Designing a nanobody against a Saprospiraceae lipocalin-like protein

The target is a lipocalin-like domain-containing protein from Saprospiraceae.

Target sequence: MNKSIYLFLFMLIGASCKKDTLINNSLIKGKWMVTEAHRDGKKTKMMSGAYFYFDDSIISTNYMGADNQFYYYIDKNNIFEKTHNELLFQTLLDKEQNLIFETKIQNVPFTLKLKKE

Starting nanobody, numbered sequentially along the chain: QVQLQESGGGLVQPGGSLRLSCAASGSISGIAFMGWYRQAPGKQREQVATINIFGATDYADSVKGRFTISRDNAKNTVYLQMNSLKPEDTAVYYCNALYFTPRGKLDESWGQGTQVTVSS

Predicted starting complex, target first:
């Protein structure tokens, strides 16, 4: 129903845009501010004021405690936590150079739109 | 992995007040977002009030000026102060949390709900 429609549209958009843009460590390094979030296709104020920071090896966010950092790697535009190979986010870069983070929380789509600072 | 325990519901007369509490426990790297939702019989669950880690709040129009959400980060607890209660506020109130697991993954938990009944 609604989830299937959003997943279908999302996959089509991803397929059209993702083919030509690969995310790598060089592109993702730096500070990325969350500008929008959607839960089940509806805009939400979850993660307002959040940012994600990447260097060559570490991902962190101001939404975690100060000592919580994770080693990461990128494989085919997916960001993984390195020690346990936990998928954190699928990603894509849109036409306006916004970074889109995608995940599912208990089968509900959750997306973040990020702009580099 | 994260458990949410609500308390503070009950029966109250119109114009009265109640204070709901929701305590989060379990393994987390951080709670990004907590909120209260409600569901009346025959209706869809709706957002009532939310608060993020920085204290920014959002309220449904129907409760603005009457309800106040607050957060105690040391206790991983969120509160909903409900004043000037109306029969229309009668519902099961659910606590919700969006959090980061110890492995850095974003996840969500819901409480079991607490009944609020506003009736003369």
């Amino acid at each position: 129903m609604n989830k299937s429609i959003y997943l279908f549209l999302f996959m089509l958009i991803g397929a059209s845009c993702k083919k030509d843009t690969l995310i790598n460590n060089s592109l993702i390094k730096g500070k990325w501010m969350v500008t929008e979030a959607h839960r089940d296709g509806k805009k939400t104020k979850m993660m307002s004021g959040a940012y994600f920071y990447f260097d060559d090896s570490i991902i962190s966010t101001n939404y975690m405690g100060a000592d919580n950092q994770f080693y990461y790697y990128i494989d085919k535009n997916n960001i993984f936590e390195k020690t346990h190979n936990e998928l954190l986010f699928q990603t894509l870069l849109d036409k306006e150079q916004n970074l889109i983070f995608e995940t599912k929380i208990q089968n509900v789509p959750f997306t973040l739109k990020l702009k580099k600072e | 992995q994260v458990q949410l325990q609500e308390s503070g519901g009950g029966l109250v007369q119109p114009g009265g007040s109640l204070r709901l509490s929701c305590a989060a426990s379990g393994s987390i790297s951080g709670i990004a977002f907590m909120g209260w939702y409600r569901q009346a019989p025959g209706k869809q669950r709706e957002q009532v009030a939310t608060i993020n880690i920085f204290g920014a709040t959002d309220y449904a129009d129907s409760v603005k000026g009457r309800f106040t959400i607050s957060r105690d980060n040391a206790k991983n607890t969120v509160y909903l102060q409900m004043n000037s209660l109306k029969p229309e506020d009668t519902a099961v109130y659910y606590c919700n949390a969006l959090y980061f697991t110890p492995r850095g993954k974003l996840d969500e938990s819901w409480g079991q709900g607490t009944q609020v009944t506003v009736s003369s």

Every structure and outcome here comes from computational prediction of the interface, not from measurement.

1. Problem: How would binding shift if the binder took on A32R? Solution: It would likely weaken sharply, so the starting design remains the incumbent. In CDR1, A32 rests against target Y63. Arginine also reaches target M64 and G65 and hydrogen-bonds to that loop's backbone, but other contacts disappear, including binder K105's salt bridge to target E86. The long side chain may unsettle the wider fit.

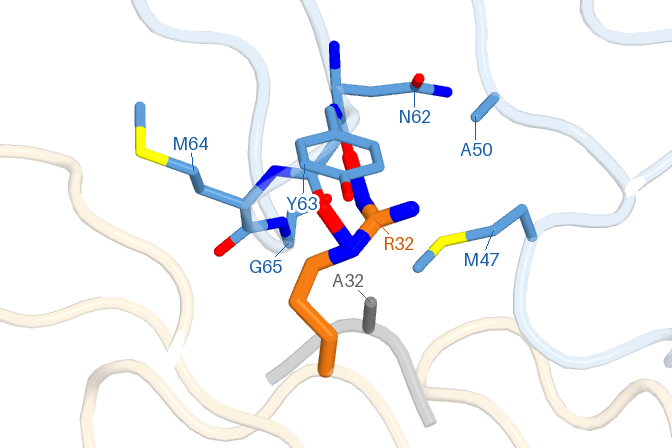
A32R beside target N62, Y63, M64 and G65, with the old side chain gray, the new one orange and target residues blue. The close-ups each come from a single predicted structure, whose polar contacts are dashed; the discussion ignores those that don't recur across predictions.

2. Problem: What does G104S do to affinity? Solution: It lowers predicted affinity and is dropped. In CDR3, G104 only grazes target M64, F70 and L88. Serine settles against F70, but binder S29 loses target M64 and binder F100 loses target M47. The loop may need glycine's small size or flexibility.

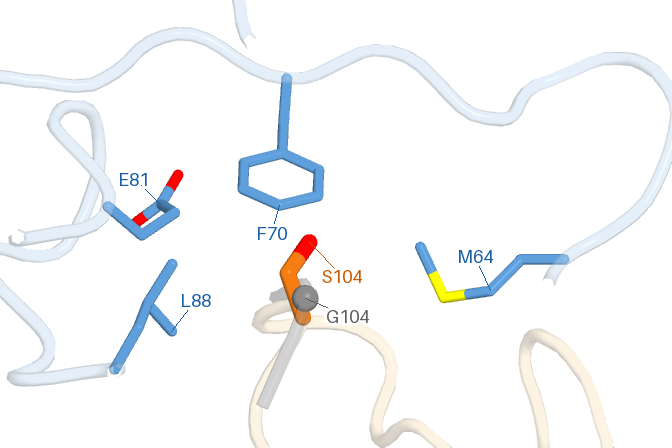
G104S near target M64, F70 and L88.

3. Problem: Do R103F and G104D compromise recognition of the target? Solution: Yes, predicted recognition suffers badly, and the incumbent stays. In CDR3, R103 lies against target H84 and forms a salt bridge with target E86. The variant cannot be placed reliably, so its contacts are unknown. Removing a positive charge and adding a negative one plausibly suits this acidic patch poorly.

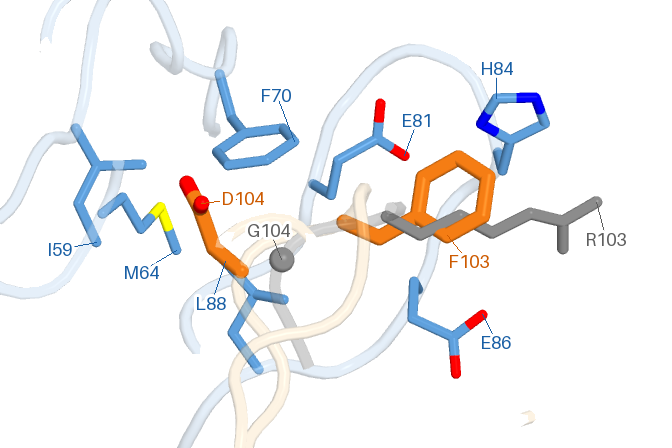
R103F and G104D, laid onto the incumbent's pose, near target F70, H84 and E86.

4. Problem: Determine whether binding rises after F33Q, I53S, D58A and G104F. Solution: No, it is predicted to fall, and the set is discarded. Q33 keeps the contact with target M46, and F104 meets target M64 and E81. In CDR2, however, S53 gives up target Y63 and A58 scarcely reaches target K45. No single edit can be blamed.

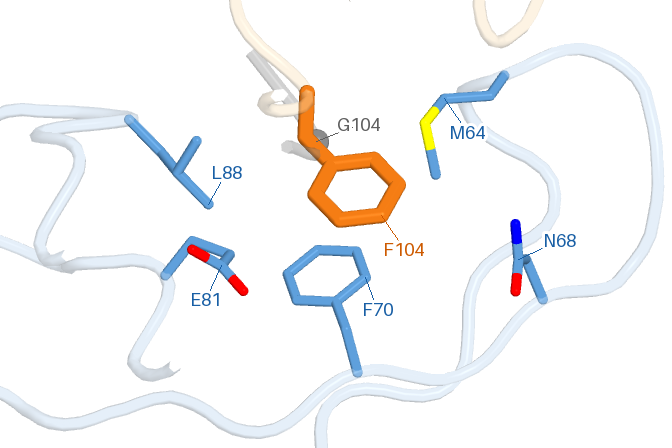
G104F near target M64, F70 and E81.

5. Problem: How would binding respond to F33I, D58K, R103K and G104S? Solution: It would probably weaken greatly, leaving the incumbent in place. The original residues meet target M46, K45, H84 and E86, but the variant has no dependable modelled arrangement to compare. K58 might repel target K45, and G104S is already unfavorable alone.

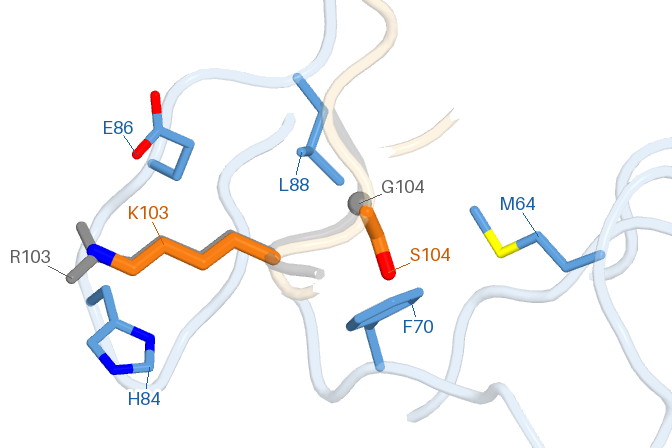
R103K and G104S, laid onto the incumbent's pose, near target F70, H84 and E86.

6. Problem: What does N96L do to affinity? Solution: It raises predicted affinity, and this variant becomes the incumbent. At the base of CDR3, N96 skims target R39 and M46, while leucine skims only M46. A nonpolar neighbor may suit methionine, but the contacts do not really explain the gain, especially as binder S29 loses target M64 and binder F54 loses target G49.

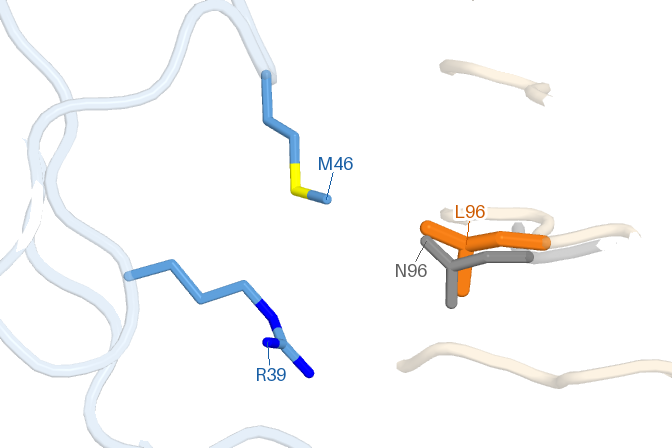
N96L near target R39 and M46.

7. Problem: Do A32V and F54R compromise recognition? Solution: No, predicted recognition is about the same, and neither is adopted. V32 touches target Y63 as alanine does. In CDR2, R54 also keeps Y63 while trading target N62 for G49. This loop seems to accept quite different side chains at binder position 54.

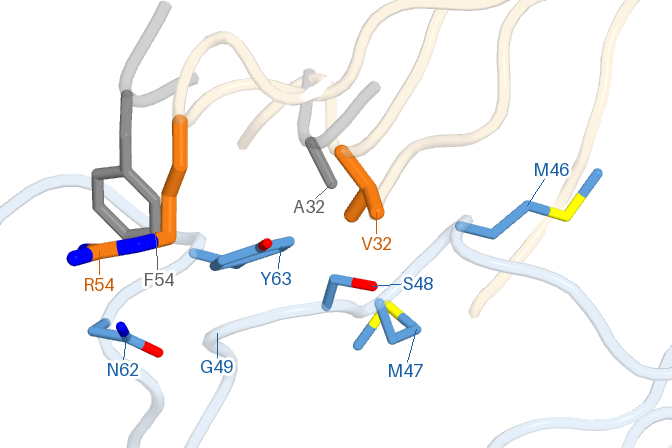
F54R and A32V near target G49, N62 and Y63.

8. Problem: Determine whether binding rises after F33A, I53S, F54N and L96N. Solution: Yes, it is predicted to rise, giving a new incumbent with asparagine back at 96. A33 still touches target M46, S53 and N54 both touch target Y63, and N54's backbone hydrogen-bonds to it. Binder S29 and N52 gain hydrogen bonds to the target backbone at G65 and K45, respectively. Smaller side chains may let the loops sit closer, though the credit belongs to the set.

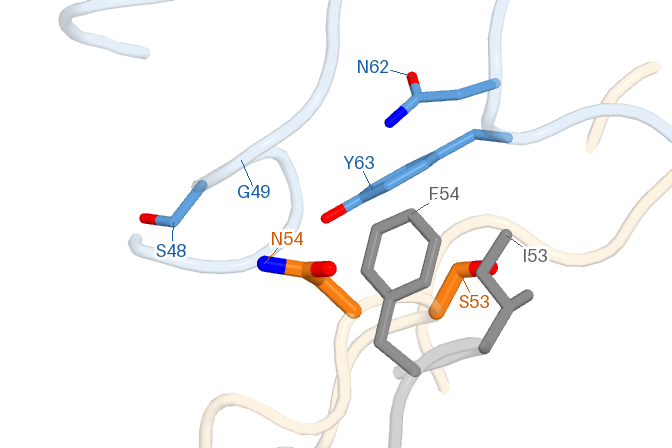
F54N and I53S near target S48, G49, N62 and Y63.

9. Problem: How would binding shift with T50Y and D58W? Solution: It would likely weaken, so both are dropped. In CDR2, T50 only brushes target M46, whereas tyrosine presses on target K45 and M46 and hydrogen-bonds to their backbone. Binder N52 loses its own hold on those residues, suggesting competition for the site. W58 still meets target K45 but lacks aspartate's complementary charge.

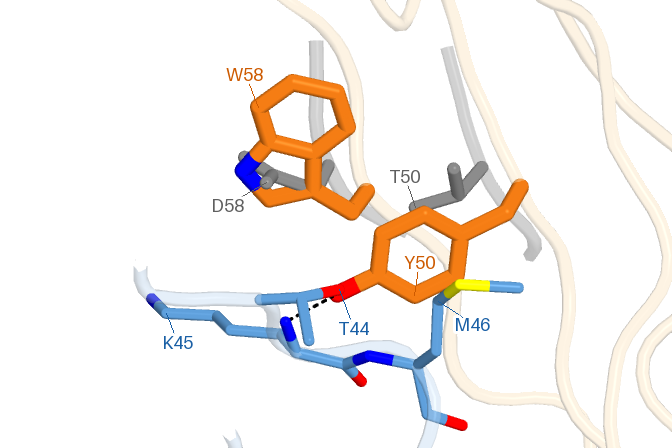
T50Y and D58W near target T44, K45 and M46.

10. Problem: What do I31S, N54D, G104F and L106F do to affinity? Solution: They lower computed affinity, and the incumbent stands. S31 and F104 both gain target M64, and F106 exchanges target F110 for M47 and T103. Meanwhile D54 loses target Y63, and binder S29 loses its hydrogen bonds to target G65 and N68. Extra bulk in CDR3 may pull the other loops out of position.

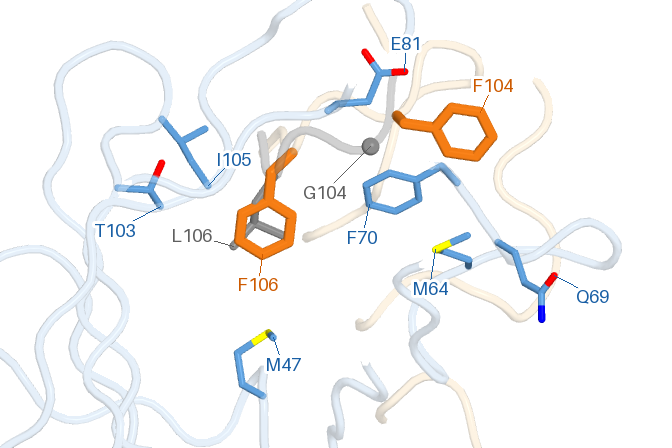
G104F and L106F near target M47, M64, F70, T103 and I105.

11. Problem: Do S53R and E108N compromise recognition? Solution: No, modelled recognition holds roughly steady, and the incumbent is retained. R53 stays on target Y63 and adds a hydrogen bond to its backbone. In CDR3, N108 gives up the salt bridge to target R39 but adds a hydrogen bond to target Q106. Binder Y37 and N96 now bond to R39, which may compensate.

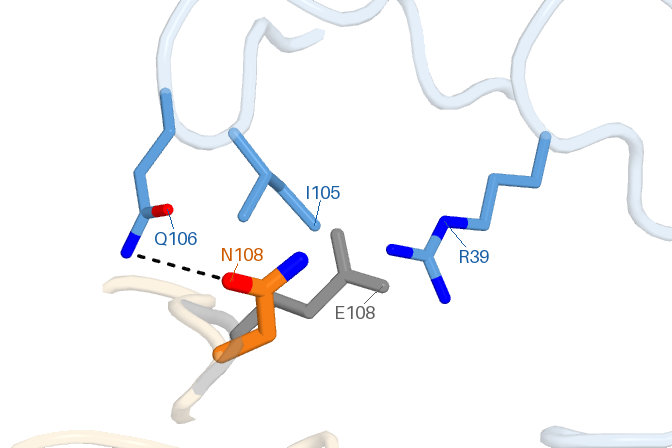
E108N near target R39, I105 and Q106.

12. Problem: Determine whether binding rises after S53L, D58P, R103K and L106A. Solution: No, predicted binding falls steeply, and none is kept. The binder shifts, with L53 moving from target Y63 to N62 and G65 while P58 stays on target K45. A106 loses target F110, and K103 no longer holds target H84 or E86. Positive charge alone may be insufficient at 103, though the other edits cloud that reading.

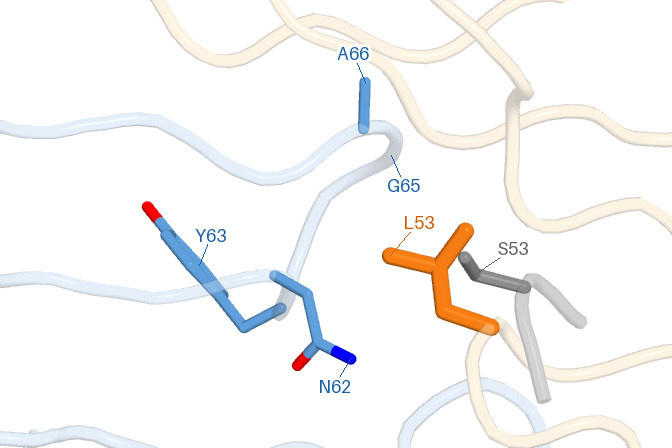
S53L near target N62, Y63 and G65.

13. Problem: How would binding change with D58V, N96R, P102V and L106V? Solution: It would probably become far weaker, so the incumbent stays. No reliable placement emerges, and contacts cannot explain the result. R96 might be unwelcome near target R39, and valine might cover target I105 and F110 less well than binder L106 does.

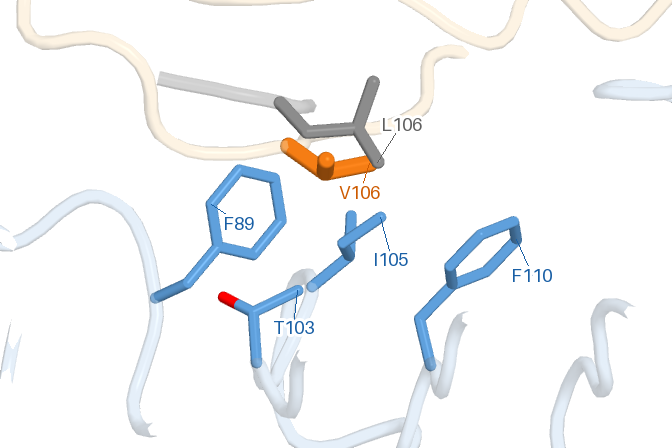
L106V, laid onto the incumbent's pose, near target T103, I105 and F110.

14. Problem: What do N52Y and R103N do to affinity? Solution: They greatly lower expected affinity and are discarded. In CDR2, N52 hydrogen-bonds to target Y63 and the backbone of target K45 and S48. Tyrosine bonds to target T44 instead, and the binder repositions. N103 still touches target H84 and E86 but cannot form the salt bridge. Either loss could matter.

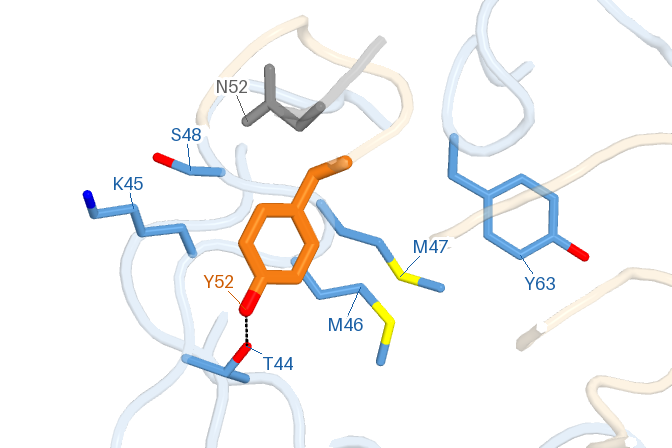
N52Y near target T44, K45, M46, S48 and Y63.

15. Problem: Do A56V and N96L compromise recognition? Solution: No, predicted recognition improves, and this variant becomes the incumbent. In CDR2, A56 has no stable contact, whereas valine reaches target K45. L96 now rests against target M46, which asparagine only grazes, and framework Y37 joins it. Both edits plausibly add nonpolar contact, with lysine's hydrocarbon stem and with methionine.

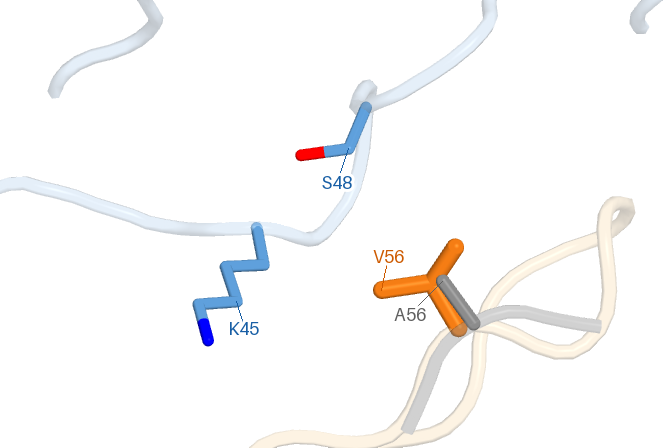
A56V near target K45 and S48.

16. Problem: Determine whether binding rises after L98G and R103G. Solution: No, it is predicted to fall sharply, and the incumbent holds. In CDR3, L98 nestles against target M46, M47 and F110, and glycine keeps none of these contacts. G103 loses the salt bridge and only skims target H84 and E86. Two glycines may also loosen the loop.

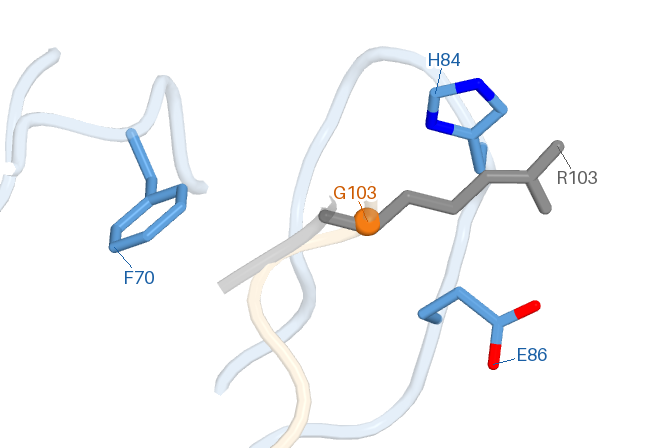
R103G near target F70, H84 and E86.

The best design is variant 15, which carries F33A, I53S, F54N, A56V and N96L and is predicted to bind far better than the start.

Final sequence: QVQLQESGGGLVQPGGSLRLSCAASGSISGIAAMGWYRQAPGKQREQVATINSNGVTDYADSVKGRFTISRDNAKNTVYLQMNSLKPEDTAVYYCLALYFTPRGKLDESWGQGTQVTVSS

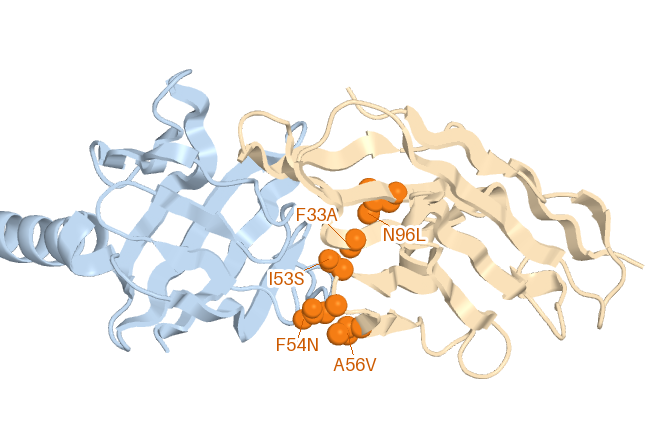
The final complex, with the target pale blue, the binder pale orange and side chains that differ from the start as orange spheres.

The predictions favor a binder that surrounds target M46, M47, I105 and F110 with nonpolar side chains, here A33, L96, L98, F100 and L106. In CDR2 they favor compact polar residues, N52, S53 and N54, against target Y63 and the nearby backbone, with binder V56 and D58 beside target K45. They also favor binder R103 opposite target E86, since every variant replacing it fares far worse, although always alongside other edits. The salt bridge from binder E108 to target R39 appears more negotiable.

The predictions argue against arginine at binder position 32, replacing G104, or sets of edits that put large aromatics at 50, 52 and 58 or shrink L98 or L106. New local contacts often fail to pay when established ones elsewhere are lost.